User: The site on bacterial Immunity protein 51 combines partly hydrophobic strands with acidic loops. How can a nanobody cover such a surface when burying polar groups costs them their water?

Target: MSKQNFEETIKPFFWIDHEDSASVCLNVGEYKTEIFETRAEEGFEGNGYDWASLAKVFLEEKQPNLAEIINFDPEGSMYCVYSSDKEALKEFSLKFKEACENEVLINDLFSRAELD

Starting nanobody: EVQLLESGGGEVQPGGSLRLSCAASGFTVSSYRMSWYRQAPGKQREWVSVIFRRGGQFYAESVKGRFTISRDNAKNTLYLQMSSLRAEDTAVYYCAREEIIGEELIADSWGQGTLVTVKP

A model of the two together, with the target as the first chain:
Amino acid sequence: MSKQNFEETIKPFFWIDHEDSASVCLNVGEYKTEIFETRAEEGFEGNGYDWASLAKVFLEEKQPNLAEIINFDPEGSMYCVYSSDKEALKEFSLKFKEACENEVLINDLFSRAELD
Amino acid sequence: EVQLLESGGGEVQPGGSLRLSCAASGFTVSSYRMSWYRQAPGKQREWVSVIFRRGGQFYAESVKGRFTISRDNAKNTLYLQMSSLRAEDTAVYYCAREEIIGEELIADSWGQGTLVTVKP
């Protein structure tokens, strides 16, 4: 997949290249906020830590082979993952974006997320 | 006020070692992405290394295996351990605090730099 096609496909997630590594990030607060509303009473706000908790469930259950390769670096306002294996990071990000677009799947995964 | 102060530069023979320090004040180094950059005379500033908030470390290809970035949270100080130094490593070295703003990586605070000279 070309660089332009990949970056367009994962929007609103975005790619940052760091020469020897890369990051895929999301400015939180607009995309798929309704996912986190289902457990708001538990303290989920849809912040970057909540997104990382959801993405960790996805990583562990759907792409466990990438667990040692994908690293999380969240903030309150931003979800962020990074890796030195840029191809693995692209694969993870495409599949996670697809999962986020699958309402049944993503809500099922979120039901197992832990509050950070 | 956010401040970054580099030190530890100097002259060294090829193959030698130096440790650069970057003392930070006004913020906690472990709460930000922290990077080293360098600028050789007549060249554009280039990225050297980064340490992420949770400790992940990455290096430019030209320094990989020779340089190690680290931090001491008790001293609020960033380090760059340089070994196997070469003439092409001669540069002013800068530490920077980085943030992602919008969809761009921005170095929002810089030190004044410390000169490293590797003798021919």

Reply: Each replacement is judged against the parent sequence, the best design so far. All structures and binding changes here come from computation, not laboratory measurement. Numbering is sequential along each chain, not an antibody scheme. The starting nanobody has no reliable pose, so its contacts are unknown.

User: Say what p.Phe52Ile + p.Arg53Tyr, in the binder's CDR2, does to the interaction.

Reply: It loosens the predicted interaction. The pose stays uncertain, and neither replacement can be blamed alone.

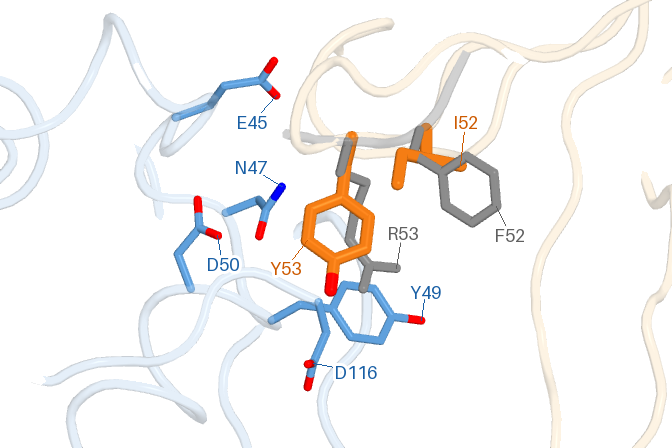
p.Phe52Ile + p.Arg53Tyr near target Tyr49 and Asp50, with the parent overlaid on the mutant's pose, old side chains gray, new ones orange and target residues blue. Here and below, any dashes link polar atoms that lie close in one sampled model; some don't hold up in repeat predictions, and the text doesn't count them.

User: Will p.Phe52Ile + p.Arg53His let the binder engage more strongly?

Reply: No, less strongly, by prediction. This pair also removes a phenyl ring and a positive charge, but no dependable pose shows whether either matters.

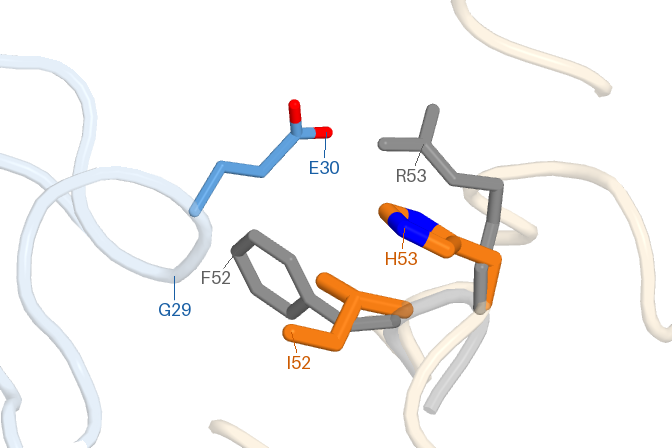
p.Phe52Ile + p.Arg53His near target Gly29 and Glu30, with the parent overlaid on the mutant's pose.

User: Is the CDR3 mutant p.Ile100Asn predicted to be the better binder?

Reply: No, predicted worse. Its placement is unresolved, though trading a hydrophobic side chain for an amide may cost packing.

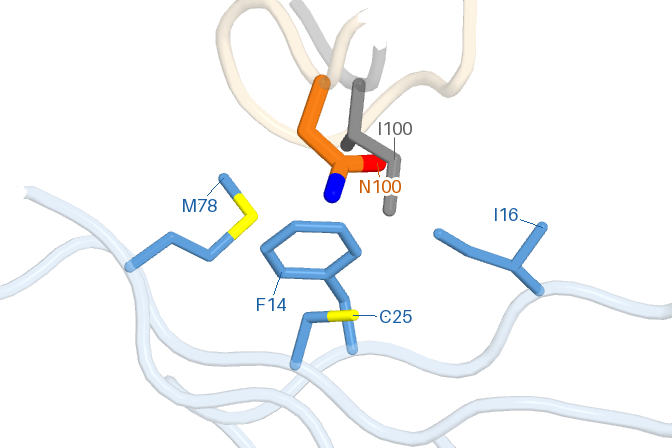
p.Ile100Asn with target Phe14, Ile16 and Met78.

User: What's p.Arg33Tyr, in CDR1, likely to do to binding?

Reply: Likely diminish it. Losing a positive charge could hurt against an acidic target, but there are no trustworthy contacts to check.

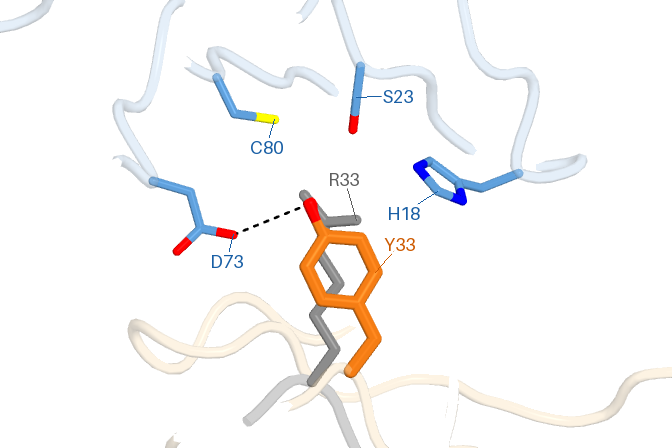
p.Arg33Tyr with target Ser23 and Asp73.

User: Predict the direction in which p.Gly102Ile, in CDR3, shifts affinity.

Reply: Downward; affinity likely drops. The loop may need glycine's flexibility, although the pose remains unsettled.

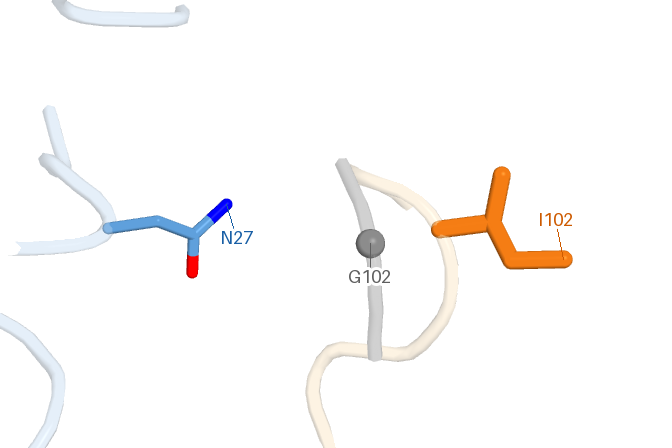
p.Gly102Ile with target Asn27.

User: Say what p.Phe52Tyr does to the interaction.

Reply: It tightens the modelled interaction. A credible pose appears, with binder Tyr52 resting against target Asp73 and Tyr82. The added hydroxyl shows no hydrogen bond that would explain the gain. This mutant becomes the parent sequence.

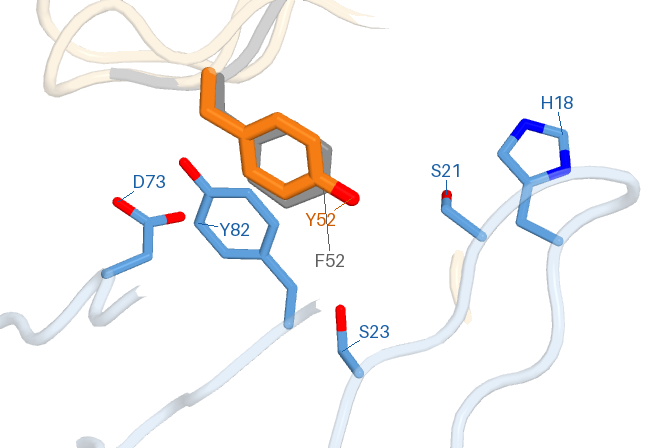
p.Phe52Tyr with target Asp73 and Tyr82.

User: CDR3's Leu105 lies against target Ile16 and His18. Will p.Tyr52Phe + p.Leu105Gln let the binder engage more strongly?

Reply: Yes, far more strongly in the prediction, and both replacements carry forward. Phe52 keeps the contact with target Tyr82, while Gln105 touches and hydrogen-bonds to target His18. Binder Tyr37 and Glu98 lose their hydrogen bonds to that histidine. Binder Arg33 and Lys64 gain salt bridges to target Asp73 and Asp20 respectively, though binder Glu61 approaches the like-charged Asp20.

Because position 52 reverts, only Gln105 separates this mutant from the start, so it earns the credit for that gain. Its amide probably suits the histidine better than leucine does.

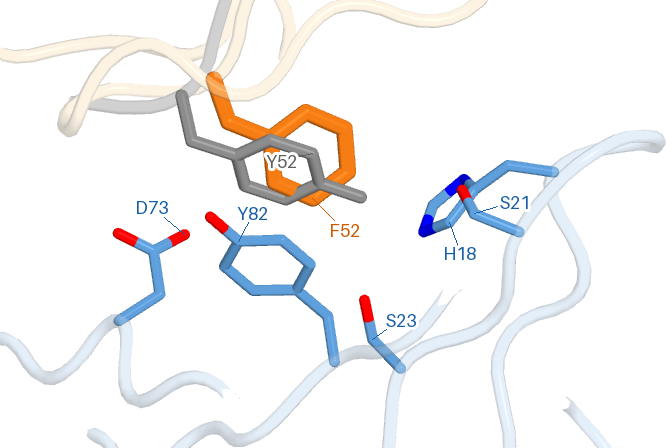
p.Tyr52Phe with target His18, Asp73 and Tyr82.

User: Binder Arg53 touches and salt-bridges target Asp73 and Glu75, and hydrogen-bonds to the Asp73 backbone. Is p.Arg53Lys predicted to bind better?

Reply: Yes, predicted better, and it joins the parent sequence. Lys53 keeps both salt bridges but loses the backbone bond and the packing against Glu75. Binder Tyr37 regains its bond to target His18, while binder Lys64 loses its bridge. These mixed changes do not clearly explain the improvement.

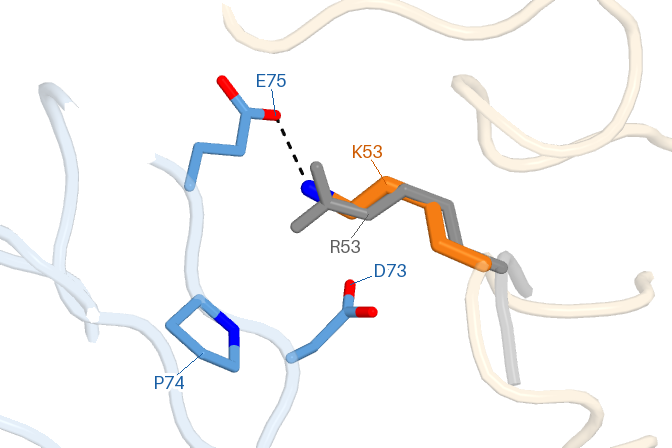
p.Arg53Lys with target Asp73, Pro74 and Glu75.

User: Given those salt bridges from Lys53, what's p.Lys53His likely to do to binding?

Reply: Likely diminish it. His53 touches and hydrogen-bonds to target Asp73, but both bridges disappear, as does binder Tyr37's bond to target His18. A mostly neutral histidine presumably complements this acidic loop less well.

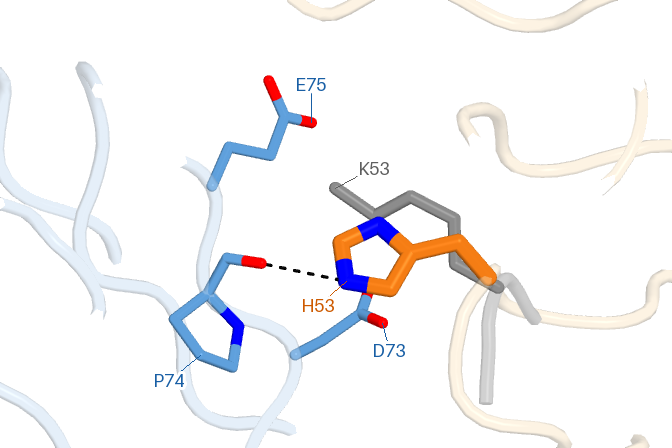
p.Lys53His with target Asp73, Pro74 and Glu75.

User: CDR3's Glu98 only grazes target His18. Predict the direction in which p.Glu98Asn shifts affinity.

Reply: Sharply downward; affinity likely drops a long way, and the binder can no longer be placed reliably. So slight a contact does not explain this. Glu98 might instead support the shape of its own loop.

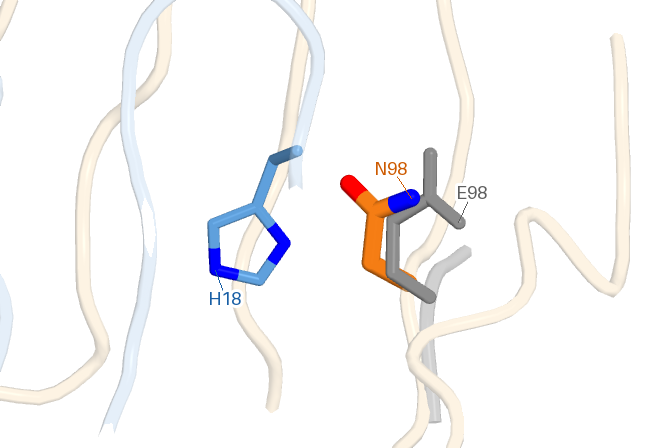
p.Glu98Asn with target His18.

User: CDR2's Phe58 leans on target Ser21, Tyr82 and Ser84. Say what p.Phe58Leu does to the interaction.

Reply: It tightens the predicted interaction greatly and enters the parent sequence. Leu58 touches only target Tyr82. A smaller hydrophobic side chain may fit more comfortably, but the contacts alone do not account for so large a gain.

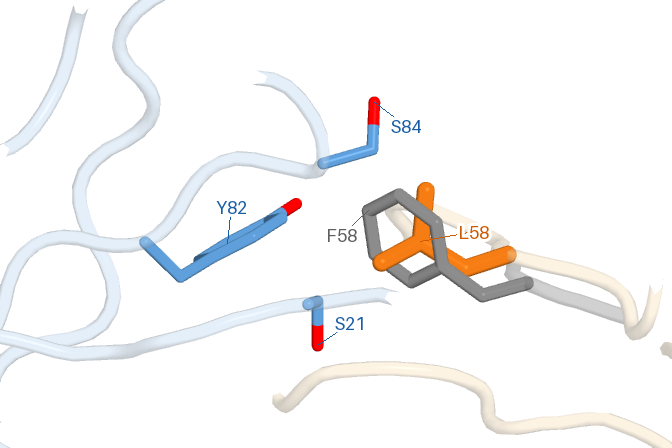
p.Phe58Leu with target Ser21, Tyr82 and Ser84.

User: Binder Ile100 now nestles against target Phe14, Ile16 and Met78. Will p.Ile100Tyr let the binder engage more strongly?

Reply: No, it is expected to engage far less strongly, and the pose becomes uncertain. Tyrosine is probably too bulky or too polar for this hydrophobic patch.

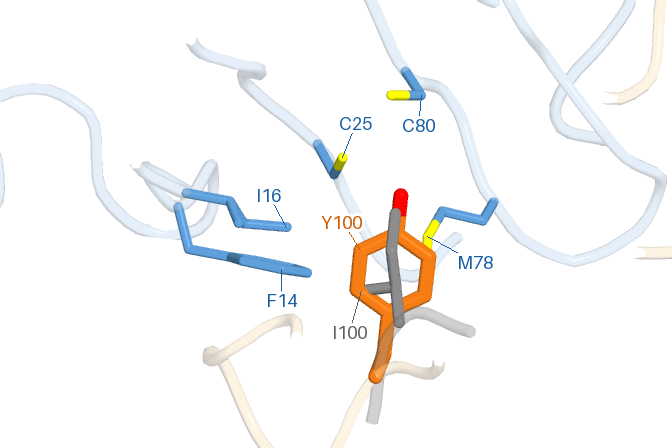
p.Ile100Tyr with target Phe14, Ile16 and Met78.

User: Binder Arg33 hydrogen-bonds to target Ser23 and salt-bridges target Asp73. Is p.Arg33Pro predicted to be the better binder?

Reply: No, predicted far worse, without a dependable pose. Proline can supply neither interaction and may distort the backbone. Since tyrosine also fares poorly here, arginine's charge and reach probably matter.

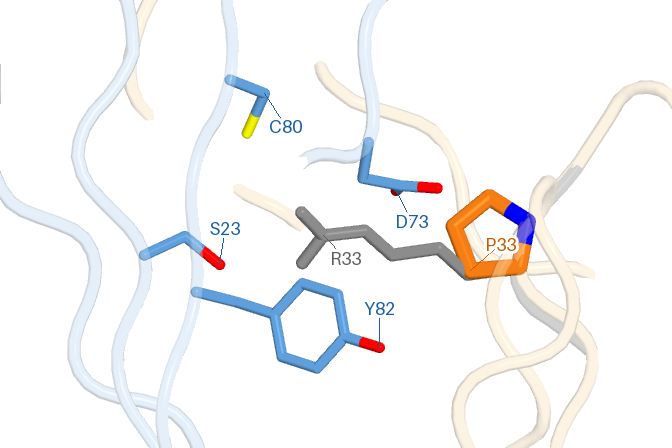
p.Arg33Pro overlaid on the parent's pose, with target Ser23 and Asp73.

User: Binder Phe52 sits against target Asp73 and Tyr82. What's p.Phe52Tyr likely to do in the current parent sequence?

Reply: Likely nothing notable, so Phe52 stays. Tyr52 keeps both contacts and adds a hydrogen bond to target Ser21. Binder Leu58 shifts from target Tyr82 to Ser84, and binder Glu99 is no longer close to target Glu75. The new bond may merely repay the hydroxyl's lost water. Tyrosine's earlier benefit appears to depend on the surrounding sequence.

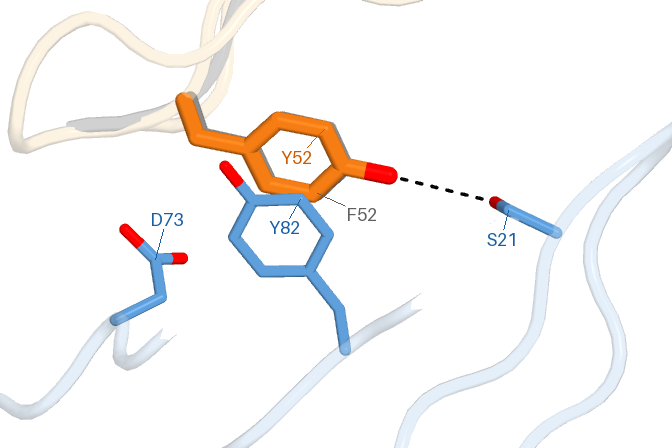
p.Phe52Tyr with target Ser21, Asp73 and Tyr82.

User: Returning to binder Ile100 on its hydrophobic patch, predict the direction in which p.Ile100Val shifts affinity.

Reply: Downward; affinity likely drops. Val100 still reaches target Phe14, Ile16 and Met78, and binder Leu58 adds a contact with target Ser84. With one carbon fewer, valine probably fills the patch less completely.

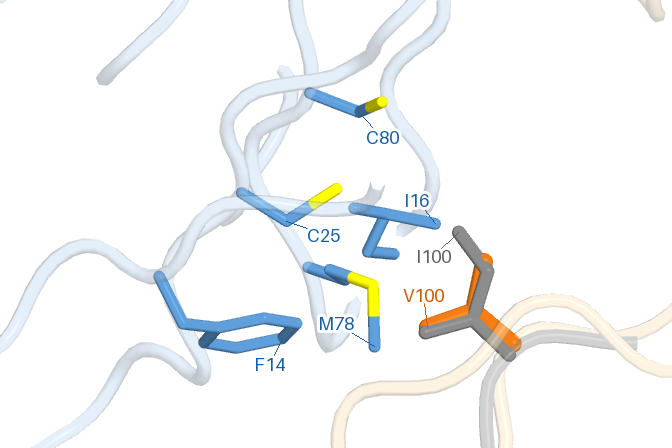
p.Ile100Val with target Phe14, Ile16 and Met78.

User: Binder Lys53 now holds target Asp73 through packing, a salt bridge and hydrogen bonds involving each residue's backbone. Say what p.Lys53Arg does to the interaction.

Reply: Nothing notable; the predicted interaction holds, and Lys53 stays. Arg53 keeps those contacts and adds packing and a salt bridge with target Glu75, to no evident benefit. Lysine's earlier advantage is absent with Leu58 present, so positive charge seems to be the consistent preference.

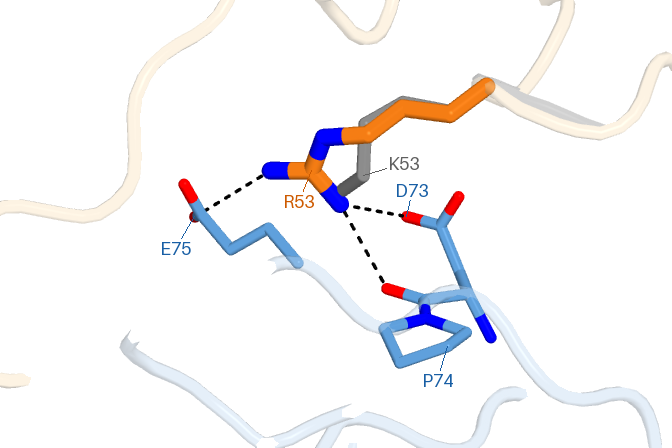
p.Lys53Arg with target Asp73, Pro74 and Glu75.

User: Which design comes out best overall?

Reply: The one carrying p.Arg53Lys + p.Phe58Leu + p.Leu105Gln. It has a confidently modelled interface and is predicted to bind far better than the start.

Its sequence: EVQLLESGGGEVQPGGSLRLSCAASGFTVSSYRMSWYRQAPGKQREWVSVIFKRGGQLYAESVKGRFTISRDNAKNTLYLQMSSLRAEDTAVYYCAREEIIGEEQIADSWGQGTLVTVKP

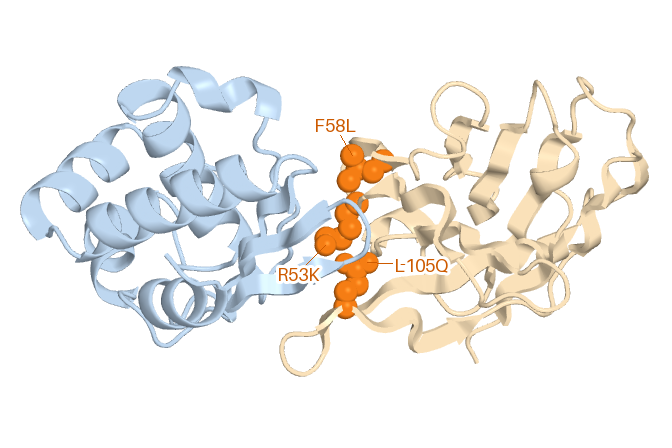
The whole final complex, with the target pale blue, the binder pale orange and side chains differing from the start as orange spheres.

User: What does this target want from a binder?

Reply: The predictions favor positive side chains facing its acidic loops. Binder Arg33 and either lysine or arginine at 53 converge on target Asp73. Binder Arg54, never varied here, bridges to target Asp116.

Along the strands, they favor well-sized hydrophobic groups: Ile100 on target Phe14, Ile16 and Met78, and Leu58 with phenylalanine or tyrosine at 52 around target Tyr82. Target His18 suits a hydrogen-bonding partner, supplied by binder Gln105. Two unvaried framework residues also contribute contacts, Tyr37 to that histidine and Trp47 to target Glu19 and Asp20.

They also favor keeping binder Glu98 and Gly102, although direct contacts do not explain why. They argue against removing the charge at 33 or 53, restoring the large ring at 58, or making residue 100 smaller, bulkier or polar. Extra contacts alone do not ensure better predicted binding.